Shaping a minibinder for a Bradyrhizobium DUF6894 protein

A phenylalanine stands on a helix of our target, with acidic loop residues to one side and more hydrophobic side chains further along the helix. The target is a DUF6894 domain-containing protein from Bradyrhizobium, and facing it is a helical minibinder of 94 residues.

Target sequence: MPRYFFNIHSAEPSTDDTGEDLPDDEAAWHDATVFAAEVLKDIDGRFRPGQEWSLEVTDEAGKLIFCINIRGAPRAERADRQKEEGRFT

Starting binder: SPSFEELFTRFLVEQGLSEPVGRFHAQMLERFAKQDPEFGRKLEELFKALQRGASAREVINIAIDFVRLIIRKKGLENSIPVMALLGFLKRVRQ

Structure prediction before any mutation:
């Protein structure tokens, strides 16, 4: 059974030293979504616009399998994206 | 005998967390305990309460005190994983 590691990347990163044996990548994805949701819920409104963190799931070899990025984007970044997209046509 | 990680993960799962999140938090507390003797003493207090089968209320109160100590000494008011643990424990205590 493959082993998956669930790591948080933020200003204070945290790594999973033990991992979890799961049947496949689909099971790991389901656990990753629950993990991210629980962390976001438990912050209880302390996650503010402009903050960012991610959950990275790796296999035993350290290969990245999934990444869930959570970012509280301010409105101003929307205008910058539109400008950048027009540049590369 | 079960380790701190095993006992605290089990406790958190009993309180409603998923096993990966519970394990993540237990490992985080162990890492902090290695950084400061005061954290080490709080971890040991929490571990002993778990070993003796203390009430959920007692375990949660010890855990909250430990996490608050970490936040205060390390200046971690904006740490996503630390604040998530504190938020969970406070919700369960209600």
């Amino acid at each position: 059974m493959p082993r998956y590691f669930f790591n948080i990347h933020s200003a204070e990163p945290s790594t999973d030293d033990t991992g979890e044996d799961l049947p496949d990548d689909e099971a790991a994805w389901h656990d990753a979504t629950v993990f991210a949701a629980e962390v976001l819920k438990d912050i209880d409104g302390r996650f503010r616009p402009g903050q960012e963190w991610s959950l990275e799931v790796t296999d035993e070899a350290g290969k990245l399998i999934f990444c869930i990025n959570i970012r509280g984007a301010p409105r101003a970044e929307r205008a910058d994206r539109q400008k950048e997209e027009g540049r590369f046509t | 005998s079960p380790s701190f990680e095993e006992l605290f993960t089990r406790f958190l799962v009993e309180q409603g967390l998923s096993e990966p999140v519970g394990r993540f938090h237990a490992q985080m507390l162990e890492r902090f305990a290695k950084q400061d003797p005061e954290f080490g003493r709080k971890l040991e207090e929490l571990f002993k309460a778990l070993q003796r089968g203390a009430s959920a209320r007692e375990v949660i109160n010890i855990a909250i005190d430990f996490v608050r100590l970490i936040i205060r000494k390390k200046g971690l008011e904006n740490s996503i994983p630390v604040m998530a643990l504190l938020g969970f424990l406070k919700r369960v205590r209600q």

Every structure and outcome here comes from a computational prediction, so real binding may differ.

We write target residues with a letter and number, so that phenylalanine is F35, and refer to binder residues by position. The binder meets the site mainly through its second and fifth helices. Each variant is built on the running best and compared with it.

1. We begin with L to F at position 17 and R to E at position 23. The loop leucine grazes the target's E38 and D42, while the arginine, on the second helix, forms a salt bridge with D16 and rests against T18 and G19. Predicted binding is reduced, and the variant finds no reliable pose. A glutamate would probably be repelled by this acidic loop, though the two edits cannot be separated.

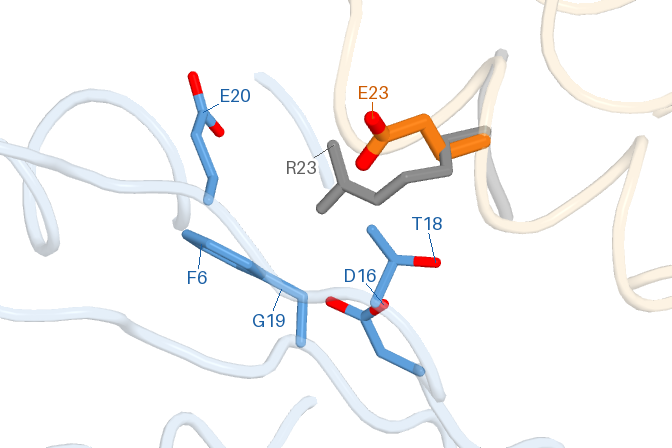
R to E at position 23, overlaid on the earlier pose near the target's D16, T18 and E20, with the old side chain gray, the new one orange and target residues blue. Here and below, any dashes link polar atoms that lie close in one sampled model; a bond that most other predictions lack is treated as absent in the text.

2. Next comes E to R at position 19, on the second helix, where the glutamate lies close to the target's like-charged E20. Predicted binding is greatly improved, and this becomes the running best. The new arginine holds no lasting contact, but the one at position 23 gains a salt bridge with E20. Relief of charge repulsion is the likely explanation.

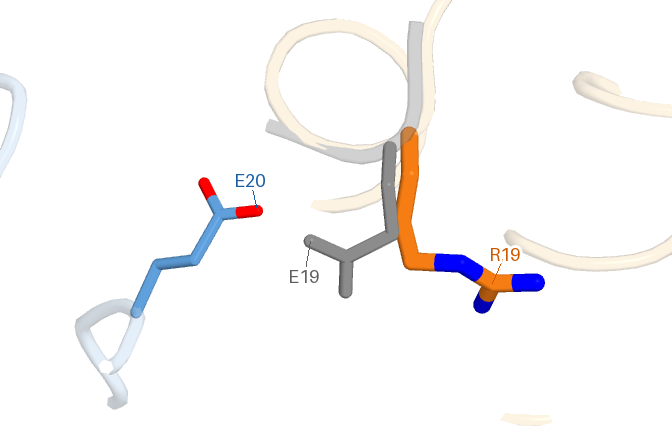
E to R at position 19, beside the target's E20.

3. Now we pair M to L at position 28 with S to D at position 79. The methionine, on the second helix, has no consistent target contact, and the loop serine brushes E12. Predicted binding is improved, so both edits carry forward. The leucine just reaches S14, the aspartate just reaches S10, and position 76 loses its contact with E12. Such faint contacts do not explain the gain.

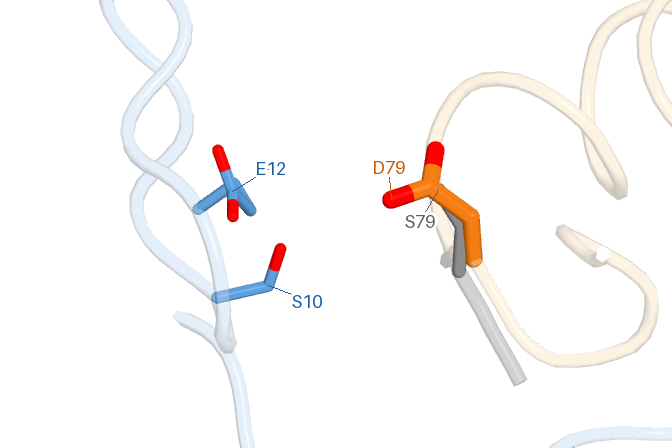
S to D at position 79, with the target's S10 and E12.

4. This variant combines F to D at position 24 with M to Q at position 83. On the second helix, the phenylalanine lies against the target's I8, S14 and F35; on the fifth, the methionine leans on R46. Predicted binding is sharply reduced, with no dependable pose. Putting a charge against hydrophobic residues is plausibly costly, but the glutamine may contribute too.

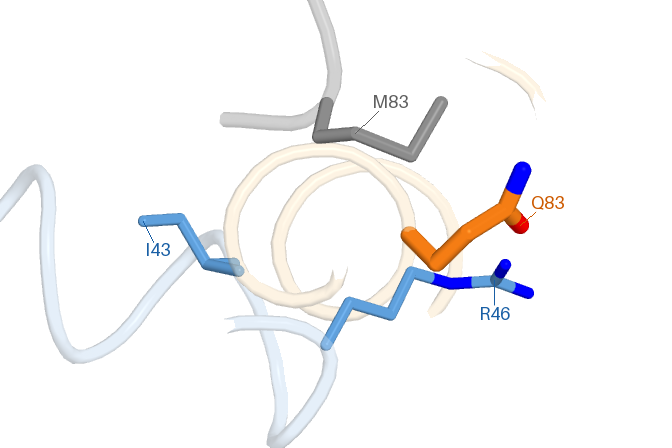
M to Q at position 83, overlaid on the earlier pose near the target's I43 and R46.

5. Consider A to L at position 84, where the fifth helix sets a small methyl group against the target's V39. The result is greatly reduced predicted binding. Leucine reaches V39, D42 and I43, while position 80 loses touch with S10. The extra bulk probably disturbs how the helix sits, despite the added contacts.

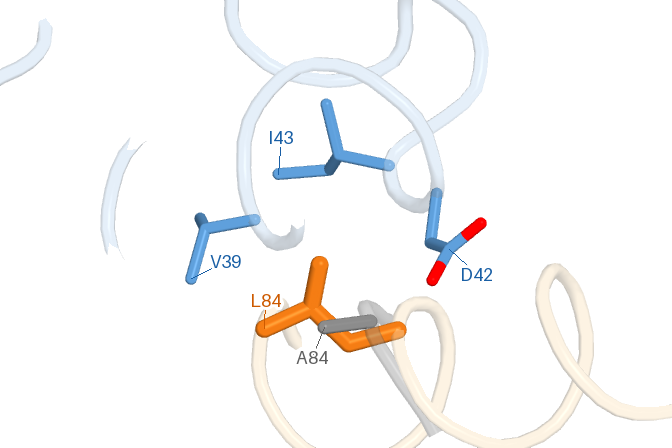
A to L at position 84, with the target's V39, D42 and I43.

6. On the second helix, we try V to I at position 21 and R to M at position 23. The valine nestles against the target's F35 and E38. The arginine pairs with D16 and E20, touches T18 and G19, and hydrogen-bonds to the G19 backbone. Predicted binding is much reduced. Isoleucine keeps the valine's partners, but methionine only skims G19, so the lost salt bridges are the likelier cause.

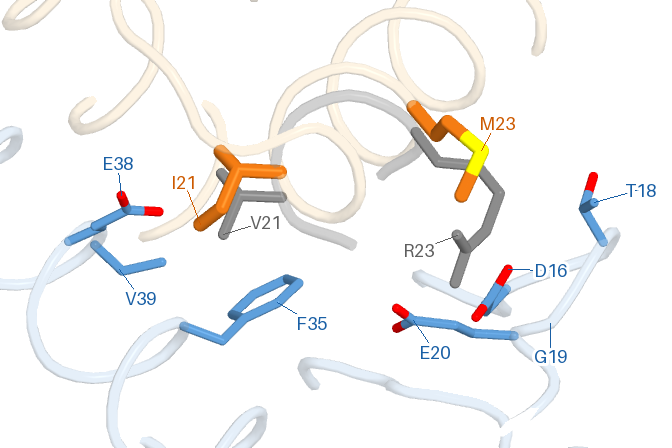
V to I at position 21 and R to M at position 23, with the target's D16, E20, F35 and E38.

7. Here the only edit is R to Y at position 23, replacing the arginine that links the target's D16 and E20. Predicted binding is strongly reduced. Tyrosine makes no persistent contact, and neighboring positions lose their hold on E20, F6 and the D17 backbone. This suggests the loop needs a positive charge, which an aromatic ring and hydroxyl cannot supply.

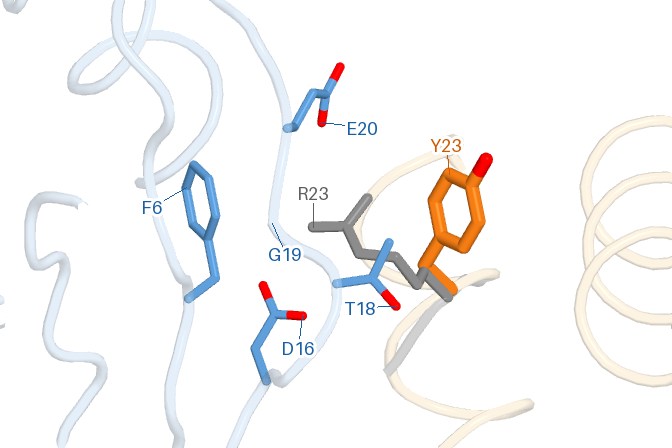
R to Y at position 23, with the target's D16, T18, G19 and E20.

8. Take G to A at position 87, a fifth-helix glycine in glancing contact with the target's D42. Predicted binding is reduced by a wide margin. Alanine touches D42 just as lightly, and position 84 now meets it too, but the second helix loses hydrogen bonds to the D17 and G19 backbones. The added methyl may shift the binder, although the local contacts leave the cause unclear.

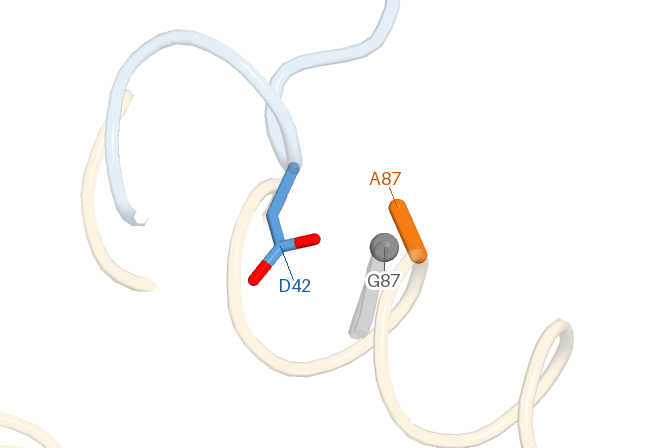
G to A at position 87, beside the target's D42.

9. Staying on the fifth helix, we make P to K at position 81 and A to V at position 84. The proline lightly touches the target's I8 and S10, and the alanine sits on V39. Predicted binding is greatly reduced. Lysine hydrogen-bonds to the E12 backbone and lies along S14, valine meets V39 and I43, and position 80 again loses S10. Crowding at position 84 would fit the leucine result, but either edit could be responsible.

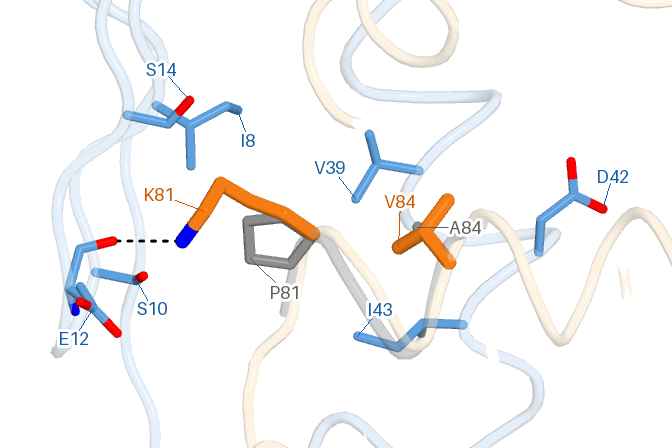
P to K at position 81 and A to V at position 84, with the target's E12, S14, V39 and I43.

10. We return to L to F at position 17, now with R to K at position 91. The leucine grazes the target's E38 and D42. The fifth-helix arginine forms a salt bridge with D42 and lies against the like-charged K41. Here predicted binding is heavily reduced. Phenylalanine keeps the same light contacts, and lysine keeps the salt bridge while giving up the packing on K41. These small differences hardly explain the loss or assign it to one edit.

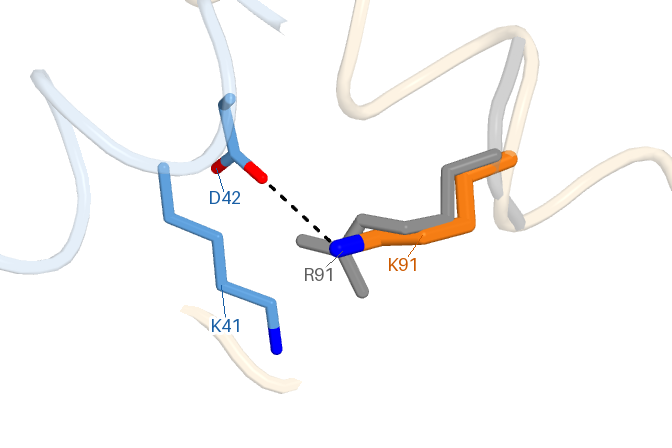
R to K at position 91, with the target's K41 and D42.

11. The next pair, on the second helix, is F to L at position 24 and R to M at position 31. The phenylalanine covers the target's I8, S14 and F35; the arginine pairs with D17 and hydrogen-bonds to the T15 backbone. Predicted binding is essentially unchanged, and the running best stays. Leucine still reaches I8 and F35, while methionine has no stable partner. Hydrophobic cover seems sufficient at position 24, and the D17 salt bridge looks dispensable, unless the edits offset each other.

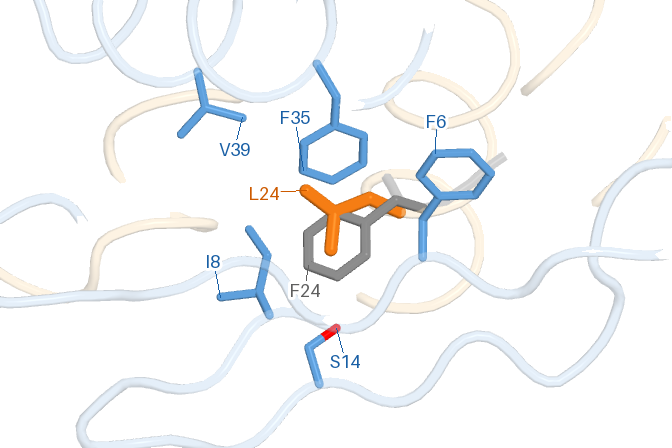
F to L at position 24, with the target's I8, S14 and F35.

12. Now come R to F at position 19 and I to K at position 80. The arginine has by now settled against the target's E20, and the isoleucine, on the fifth helix, fits against S10, I43 and W53. Predicted binding is severely reduced, and no convincing pose emerges. A charged lysine probably suits that largely hydrophobic patch poorly, though losing the arginine could also matter.

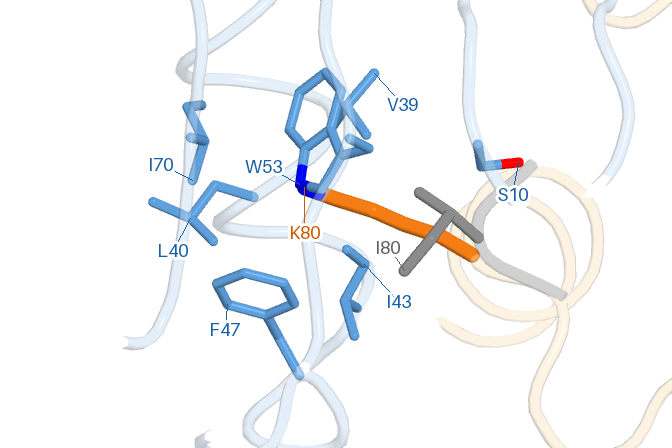
I to K at position 80, overlaid on the earlier pose near the target's I43, F47 and W53.

13. We combine G to Q at position 16 with R to L at position 23. The loop glycine brushes the target's E38, and the arginine bridges D16 and E20. This variant shows much reduced predicted binding. Glutamine still only brushes E38, and leucine scarcely reaches G19. As with methionine and tyrosine, the missing charge is the likely problem, though the glutamine's share is unknown.

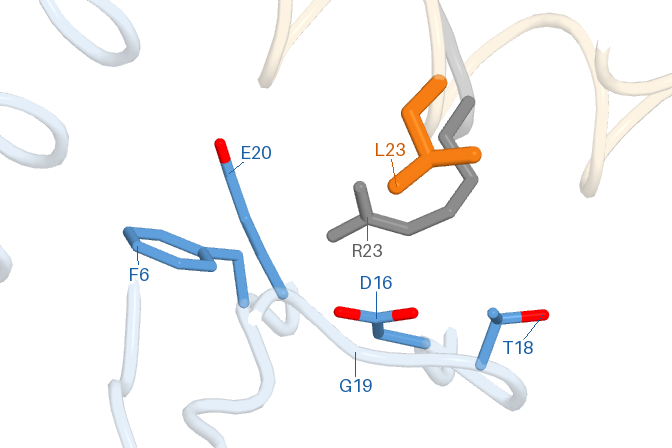
R to L at position 23, with the target's D16, G19 and E20.

14. What about A to R at position 84, the alanine resting on the target's V39? Predicted binding is greatly reduced, and the binder has no trustworthy pose. Together with leucine and valine, this points to a space too tight for larger side chains, with the charge a possible further penalty.

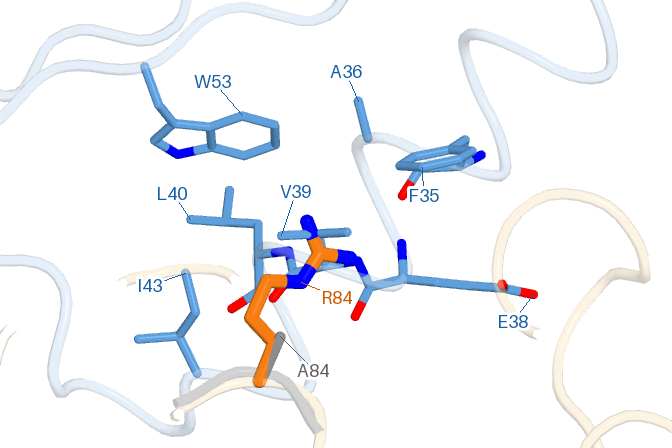
A to R at position 84, overlaid on the earlier pose near the target's F35, V39 and I43.

15. We try F to K at position 24, replacing the ring that lies on the target's I8, S14 and F35. Predicted binding is reduced. Lysine stays against F35 and hydrogen-bonds to N7 and S14, but leaves I8. Those polar bonds apparently cannot make up for the hydrophobic cover that both phenylalanine and leucine provide.

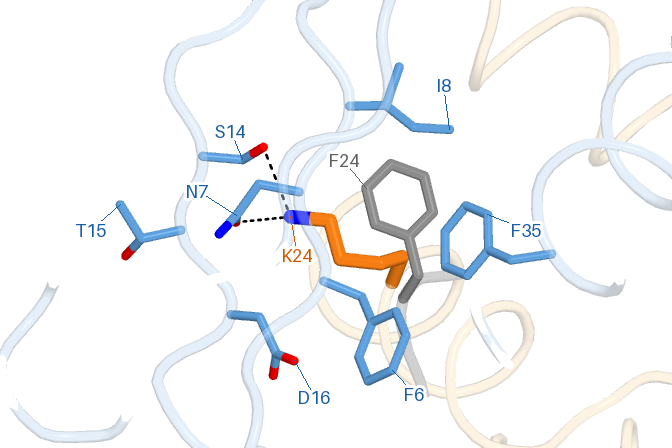
F to K at position 24, with the target's N7, I8, S14 and F35.

16. Then there is R to H at position 91, where the arginine lies along the target's K41 and pairs with D42. The edit leaves predicted binding reduced. Histidine, shorter and mostly neutral, keeps no regular contact. Losing the salt bridge and packing probably outweighs any relief from repulsion by K41.

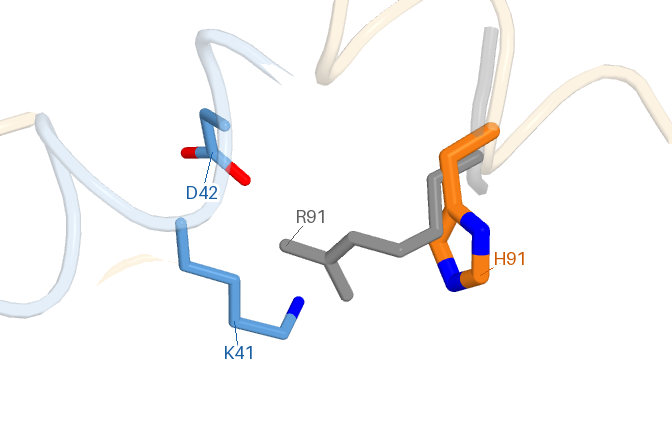
R to H at position 91, with the target's K41 and D42.

17. We turn to P to D at position 81, the fifth-helix proline that skims the target's I8 and S10. Predicted binding is greatly improved, giving a new running best. Aspartate hydrogen-bonds to S10 and W53, position 80 trades S10 for Q51, and position 27 lets go of D17. A short carboxylate seems well placed to accept bonds from the serine hydroxyl and tryptophan NH, which proline's ring cannot do.

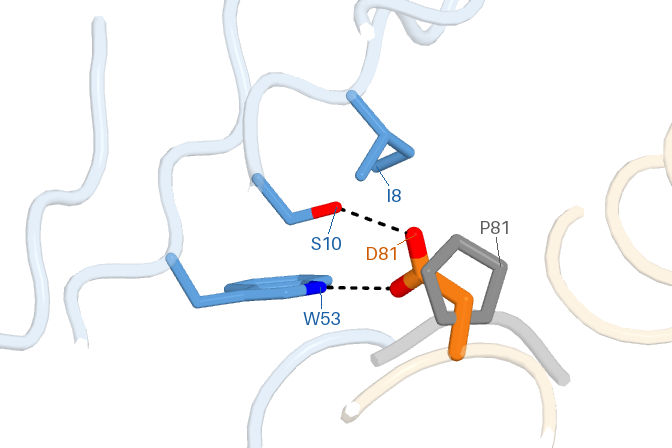
P to D at position 81, with the target's I8, S10 and W53.

That variant is the overall best, with a confidently modelled interface and predicted binding greatly improved over the start. It carries E to R at position 19, M to L at position 28, S to D at position 79 and P to D at position 81.

Final binder: SPSFEELFTRFLVEQGLSRPVGRFHAQLLERFAKQDPEFGRKLEELFKALQRGASAREVINIAIDFVRLIIRKKGLENDIDVMALLGFLKRVRQ

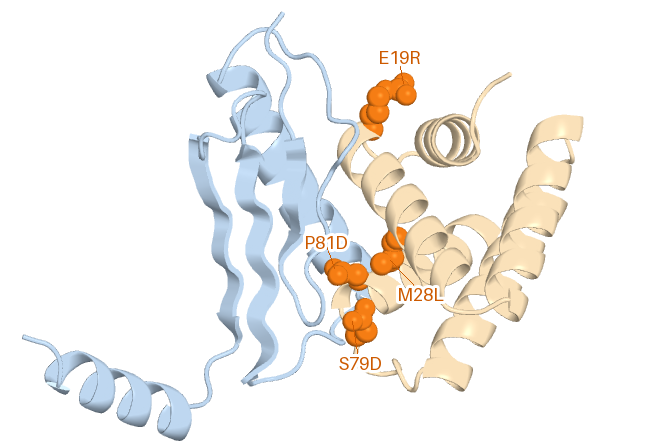
The final complex, with the target pale blue, the binder pale orange and the side chains that differ from the start as orange spheres.

So what does this target want? Along the binder's second helix, the predictions favor arginine at position 23 to engage the target's D16 and E20, and arginine over glutamate at position 19. Position 24 does best with a hydrophobic side chain against I8 and F35, while position 31 appears more forgiving.

Along the fifth helix, they favor aspartate at position 81 for S10 and W53, alanine at position 84 against V39, glycine at position 87, and arginine at position 91 beside D42. Isoleucine at position 80, against I43, F47 and W53, also looks worth keeping, though it is never edited alone.

The predictions argue against negative charge facing the acidic loop, neutral replacements at position 23, charge on the hydrophobic patches, and extra bulk at positions 84 and 87.